The binder covers a broad face of YncA, an L-amino acid N-acyltransferase from Paracoccaceae, made up of an exposed β-strand edge, the hydrophobic sheet beside it and the flanking helices. Every structure here is computed and every binding outcome inferred from those models, with nothing measured.

Target sequence: MRADRALQHMLLAYPEDQPDEVEVERWLTRREQHGELRVLTDARDVCVGFAQLHNIHMRGGHAMMAIALTPAMRGQGLGHKAMRLIHDLASAMELRKLMLEVRADNAPAIALYLSTGYRAVGTLVAHYDDGDMLHDVIVMERMLP

Starting design, a 76-residue minibinder: MELRLINVIKQVLSSGDDDDSSEESIKKKEKILRILIQLYDFIKNNKEYIEINPEDYEELLEEVEEAIEILKKKLS

The two are predicted to dock like this:
Amino acid sequence: MRADRALQHMLLAYPEDQPDEVEVERWLTRREQHGELRVLTDARDVCVGFAQLHNIHMRGGHAMMAIALTPAMRGQGLGHKAMRLIHDLASAMELRKLMLEVRADNAPAIALYLSTGYRAVGTLVAHYDDGDMLHDVIVMERMLP
Amino acid sequence: MELRLINVIKQVLSSGDDDDSSEESIKKKEKILRILIQLYDFIKNNKEYIEINPEDYEELLEEVEEAIEILKKKLS
Repeated sequence: MRADRALQHMLLAYPEDQPDEVEVERWLTRREQHGELRVLTDARDVCVGFAQLHNIHMRGGHAMMAIALTPAMRGQGLGHKAMRLIHDLASAMELRKLMLEVRADNAPAIALYLSTGYRAVGTLVAHYDDGDMLHDVIVMERMLP
Repeated sequence: MELRLINVIKQVLSSGDDDDSSEESIKKKEKILRILIQLYDFIKNNKEYIEINPEDYEELLEEVEEAIEILKKKLS
């Protein structure tokens, strides 16, 4: 699989094949499968994390949300600012509800979600495999105004 | 500290429209590339802080890596 793709890329000399356009289309297809990816940066274009909306259901007006901040940024109140940006994005997309999953042992993240308007709606026992062990996951949701 | 959300798709697509070799277009592509490389490094080196399942994690890394390769080709 990797070797096959690498070999195909080495054959990029064909003008009518236009490899950049094919790669862009493949990339767009994968992006649609994974939803809306956003990079969080500071004013100097330094990456401080990312956010993602996925499982977007426009008729139902809801999506799943994920956020990750670099460790250097986590102790600085940046979580609230990041949540505001994501909520603004979701509102601009006309979504009515966001949902998320968080490890039950991630107390700082749970506190952030509670303080930004999320409520717990259930626990998925032994749901998240981090490669070492299984973790319980809390499902949370928030209505958007 | 001011935060911004960057739409990776729009930035890659807007950079990819040009036979445009202007200095401004090249600088924009280089900026987007630097941001994506930082994102790739963050995702790869901070797996324990990223709560997504292993299959989606690998696909996210591949998505970011492919965006980087697209921009590298446009800058070469």

The binder's short N-terminal strand pairs with target Val39 and Thr41. Its second helix crosses the sheet at target Cys47 and Phe50, while its first and third helices meet around target Trp27.

The first mutant changes proline 54 to tyrosine, and predicted affinity is unaltered. At the start of the binder's third helix, proline only grazes target Asp129. Tyrosine makes a backbone hydrogen bond there and reaches Asp130 and Gly131, but this peripheral loop seems to offer little reward.

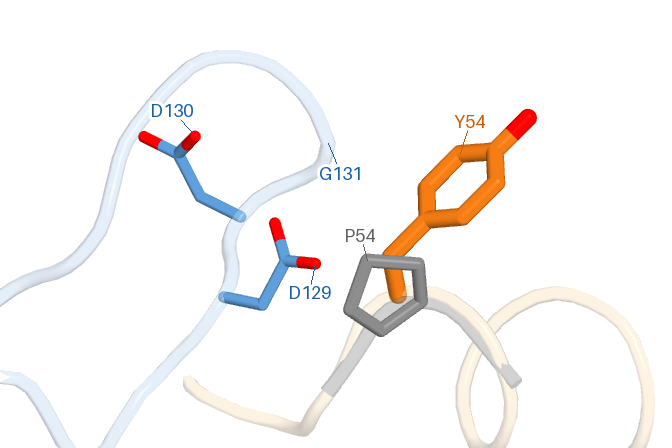
Proline 54 to tyrosine beside target Asp129, Asp130 and Gly131, with the old side chain gray, the new one orange and target residues blue. These views use one predicted model apiece and draw its polar contacts as dashes; the description keeps to bonds found in a majority of the models.

Changing isoleucine 6 to leucine and glutamate 63 to glutamine yields a modelled binder equivalent to the working design. Leucine keeps the strand's backbone bond to target Val39 and adds contact with Thr41. Glutamine, in the third helix, lets go of target Trp27 and Arg31, as does binder Ile9. Neither substitution is kept.

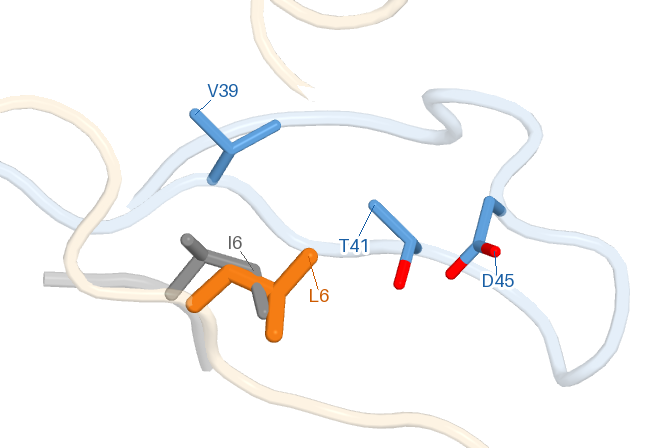
Isoleucine 6 to leucine, with target Val39, Thr41 and Asp45.

The mutant bearing glutamate 2 to alanine is predicted to engage the target as tightly as the working design. Glutamate skims the target from Thr41 to Ala43, whereas alanine forms a backbone bond with Ala43, which needs no particular side chain.

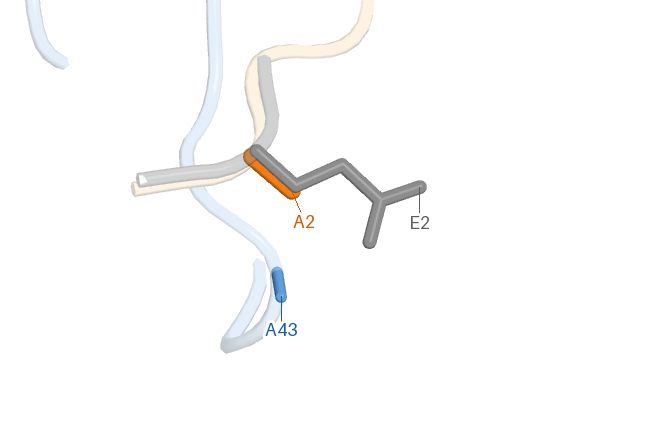
Glutamate 2 to alanine, with target Ala43.

Should the binder carry isoleucine 70 to alanine, its computed affinity holds steady. This third-helix isoleucine rests against target Val24 and Trp27, and alanine reaches neither. Binder Lys73 also loses its salt bridge to target Glu23, so this end of the helix appears to contribute little.

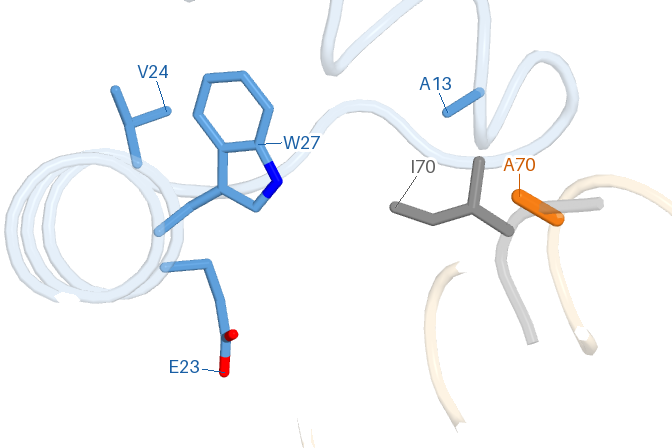
Isoleucine 70 to alanine, with target Glu23, Val24 and Trp27.

Predicted affinity for isoleucine 70 to lysine is likewise unaltered. The same hydrophobic contacts and salt bridge go, and lysine finds no lasting partner, which again suggests a permissive position.

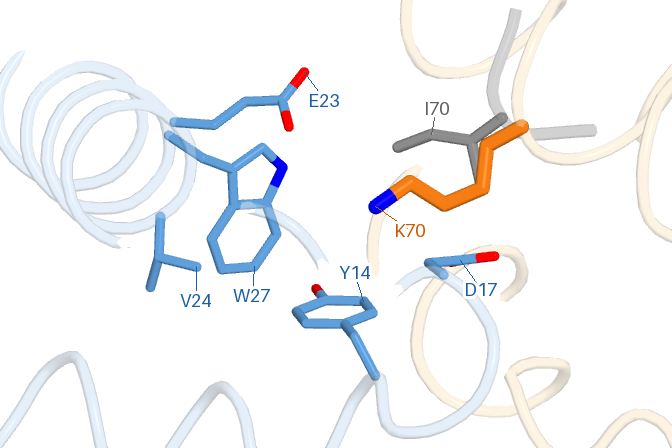
Isoleucine 70 to lysine, with target Asp17, Glu23, Val24 and Trp27.

Methionine 1 to glycine yields a tighter binder in the model. Methionine lies against target Asp42, Met73 and Leu78, while glycine retains only the backbone bond to Lys81. Elsewhere, binder Leu39 gains target Val39, and binder Phe42 trades target Leu69 for Cys47 and Val48. Removing terminal bulk may let the binder settle differently, though the contacts do not clearly explain the gain. This mutant becomes the working design.

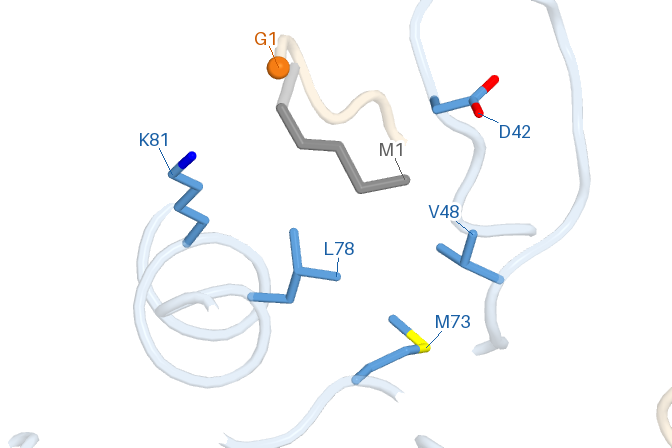
Methionine 1 to glycine, with target Asp42, Met73, Leu78 and Lys81.

With glutamate 63 to glutamine alone, the binder is expected to hold the target as tightly as the working design. Here glutamate forms a salt bridge to target Arg31 and a hydrogen bond to His34. The neutral amide gives these up, leaving a backbone bond to Trp27, so the charge seems dispensable.

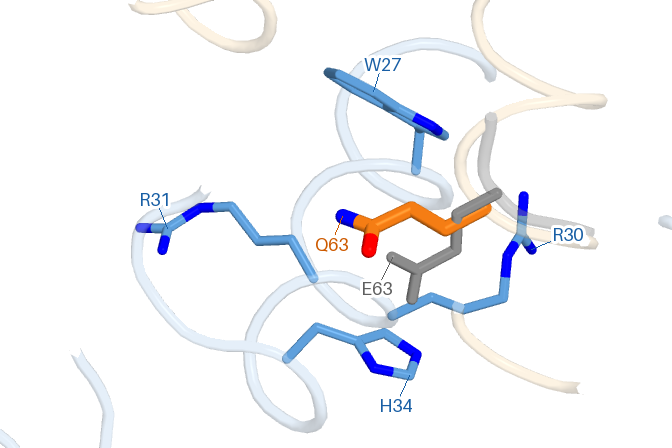
Glutamate 63 to glutamine, with target Trp27, Arg30, Arg31 and His34.

If aspartate 20 becomes glutamine, predicted affinity stays level. The position lies in the loop after the binder's first helix, where neither side chain makes persistent contact with the target.

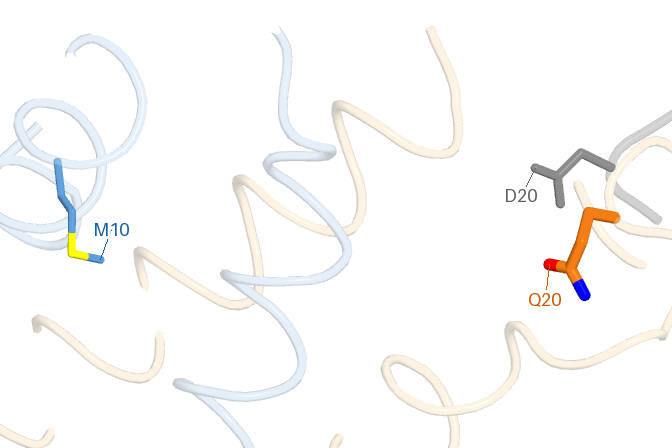
Aspartate 20 to glutamine, with target Met10.

For leucine 13 to glutamine together with lysine 74 to tyrosine, predicted affinity improves. In the first helix, leucine now only brushes target Trp27, while glutamine lies along Leu28. Near the C-terminus, tyrosine meets target Pro19, which lysine does not engage. An aromatic ring suits proline's flat face, and glutamine could suit a partly exposed rim, but the credit cannot be divided. Both substitutions enter the working design.

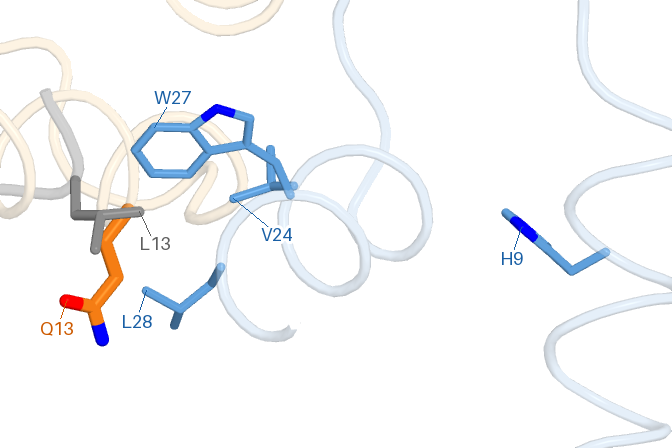
Leucine 13 to glutamine, with target Val24, Trp27 and Leu28.

Lysine 31 to histidine yields a binder modelled as equivalent to the working design. This second-helix residue exchanges a salt bridge with target Asp45 for a hydrogen bond, and binder Arg4 picks up a salt bridge to that aspartate, perhaps compensating.

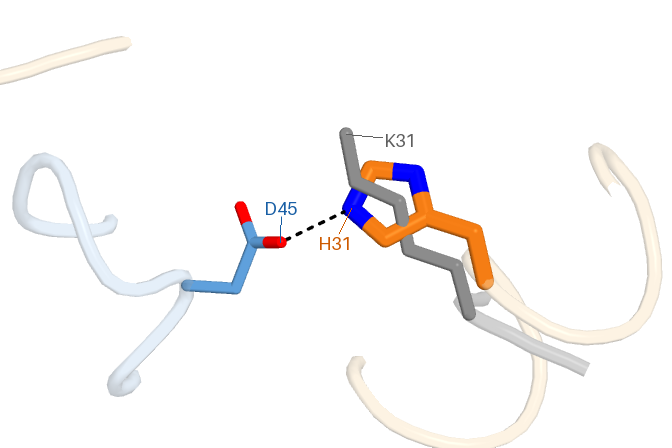
Lysine 31 to histidine, with target Asp45.

The mutant with asparagine 53 to serine is predicted to bind as tightly as the working design. Both small polar residues, in the loop before the third helix, only skim target Tyr128, so little is at stake.

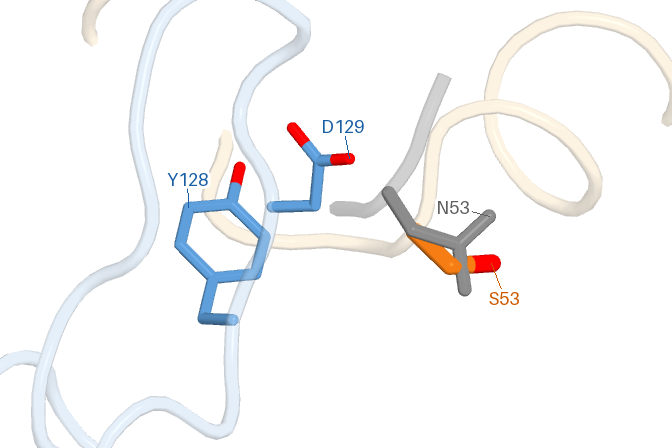
Asparagine 53 to serine, with target Tyr128 and Asp129.

Should the binder carry lysine 10 to arginine and glutamate 48 to aspartate, its expected affinity holds steady. These substitutions, in the first and second helices, conserve charge, and neither position engages the target before or after.

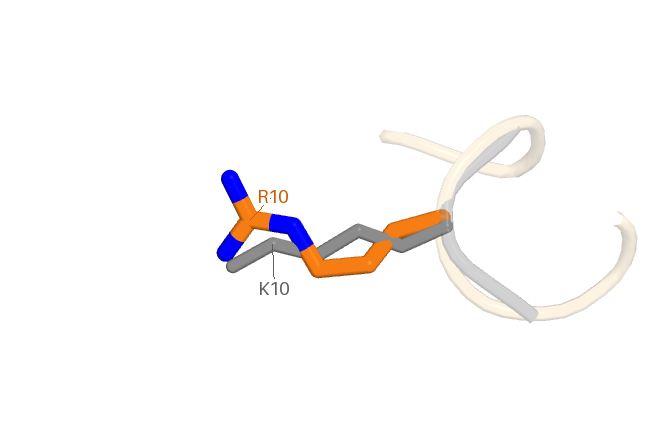
Lysine 10 to arginine, with no target residue close enough to draw.

For isoleucine 6 to lysine paired with lysine 10 to arginine, predicted affinity is compromised. Lys6 preserves the strand pairing and even adds a salt bridge to target Asp45, but binder Ile35 loses target Thr41, and binder Gln38 loses its bond to the Asp45 backbone. Arg10 remains out of contact and was tolerated in the previous mutant, making Lys6 the likelier cause. A charge may disturb packing where isoleucine or leucine fits. The pair is dropped.

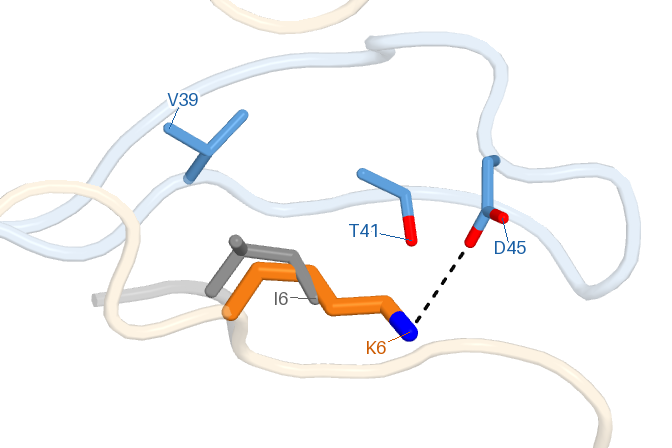
Isoleucine 6 to lysine, with target Val39, Thr41 and Asp45.

Glycine 16 to alanine yields a computed match for the working design. At the end of the first helix, the added methyl turns a glancing approach to target Val24 into direct contact, apparently too small an addition to matter.

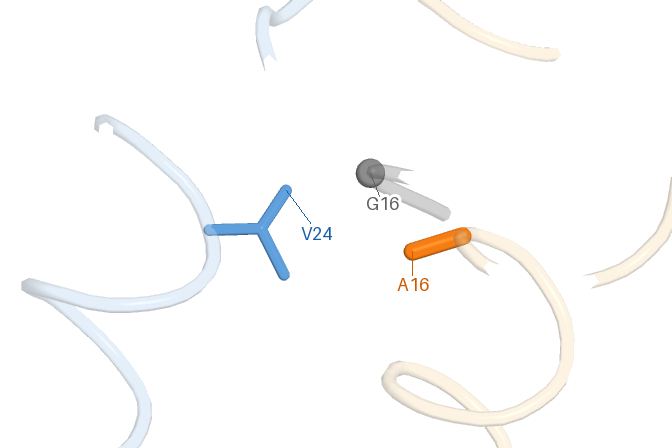
Glycine 16 to alanine, with target Val24.

The binder bearing phenylalanine 42 to glutamine and glutamate 63 to aspartate is predicted to engage the target less tightly than the working design. From the second helix, phenylalanine spans target Cys47 to Phe50 and Ala68 to Thr70. Glutamine hydrogen-bonds to the Cys47 backbone but touches only that residue and Thr70. Asp63 keeps the salt bridge to target Arg31, adds one to Arg30 and loses His34. Since position 63 tolerates glutamine, the lost aromatic packing is the more plausible cause, though neither substitution is tested alone. Neither is retained.

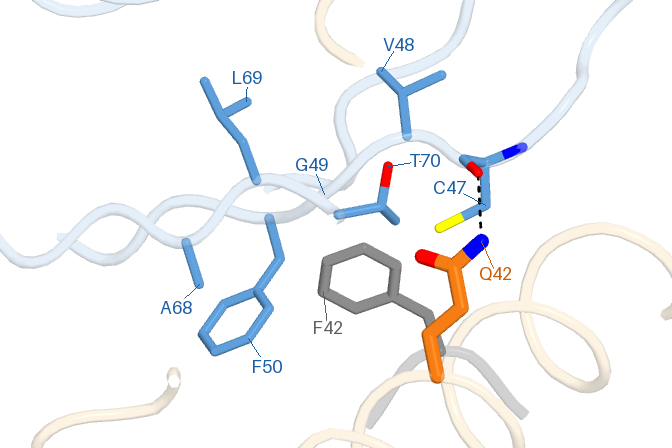
Phenylalanine 42 to glutamine, with target Cys47 to Phe50 and Ala68 to Thr70.

If glutamate 48 becomes aspartate on its own, modelled affinity does not move. The shorter acid, like the longer one, stays clear of the target.

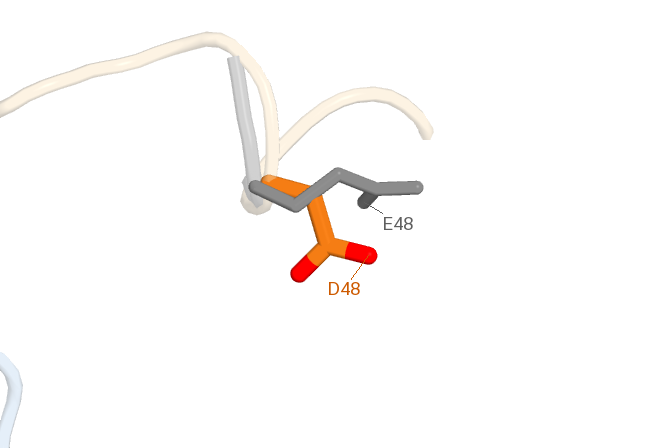
Glutamate 48 to aspartate, with no target residue near enough to show.

Predicted affinity for glutamate 59 to aspartate is unaltered. Glutamate reaches from the third helix to hydrogen-bond with target His34, whereas aspartate only grazes His34 and Arg30. That bond seems expendable, perhaps because water competes for it.

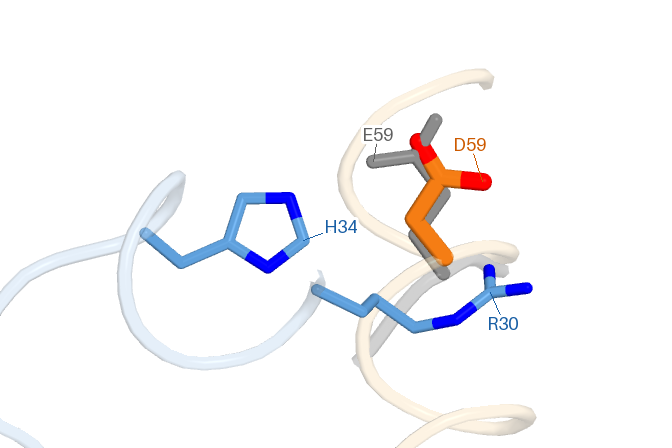
Glutamate 59 to aspartate, with target Arg30 and His34.

Glutamate 2 to valine yields a binder predicted to equal the working design. Glutamate here makes a backbone bond to target Ala43, and valine replaces it with nonpolar contact. As with alanine, the position appears undemanding.

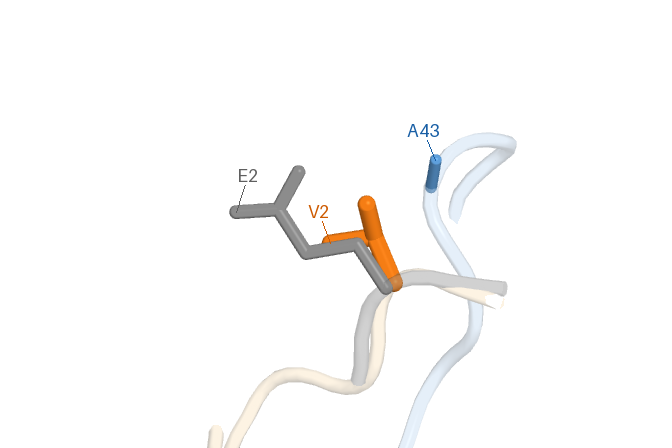
Glutamate 2 to valine, with target Ala43.

The mutant bearing glutamate 51 to glutamine is expected to bind as tightly as the working design. This loop residue keeps its hydrogen bond to the target's Arg103 backbone, swaps Asn106 for the Glu101 backbone and adds contact with Val102 and Tyr128. An amide can donate as well as accept hydrogen bonds, which may make the exchange an even one.

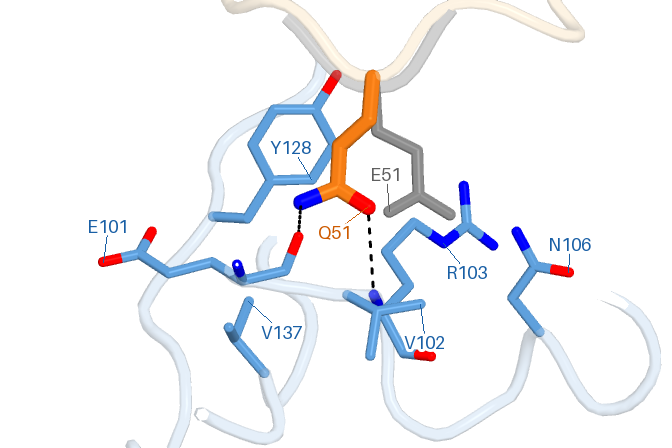
Glutamate 51 to glutamine, with target Glu101, Val102, Arg103, Asn106 and Tyr128.

The best design overall carries methionine 1 to glycine, leucine 13 to glutamine and lysine 74 to tyrosine. It is predicted to bind better than the starting design, with a confidently modelled interface.

Final design: GELRLINVIKQVQSSGDDDDSSEESIKKKEKILRILIQLYDFIKNNKEYIEINPEDYEELLEEVEEAIEILKKYLS

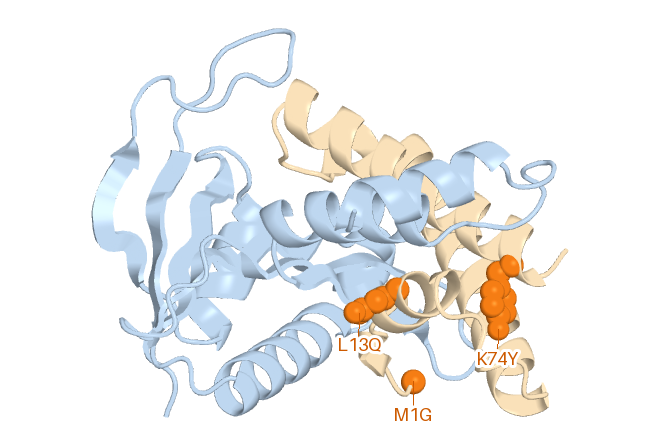
The final complex, with the target pale blue, the binder pale orange and side chains that differ from the start as orange spheres.

Against this target, the predictions favor a paired strand backed by hydrophobic packing. The backbones of binder Arg4 and Ile6 bond to target Thr41 and Val39, while binder Leu3 and Leu5 cover target Leu40 and Leu85. Binder position 6 appears to want an aliphatic side chain and position 42 a large aromatic one, with binder Leu39, Ile43, Ile50 and Leu60 gathered around target Phe50. Binder Ile9, Val12 and Ala67 cover target Trp27. Apart from positions 6 and 42, these roles rest on modelled contacts alone.

At the edges, the models prefer glycine to methionine at binder position 1 and favor Gln13 and Tyr74 as a pair. They tolerate the single substitutions tried at positions 2, 31, 51, 54, 59, 63 and 70, so an extra polar contact on the rim is unlikely to help by itself. They argue against trading core hydrophobic packing for a salt bridge or hydrogen bond, as both mutants predicted to weaken binding do.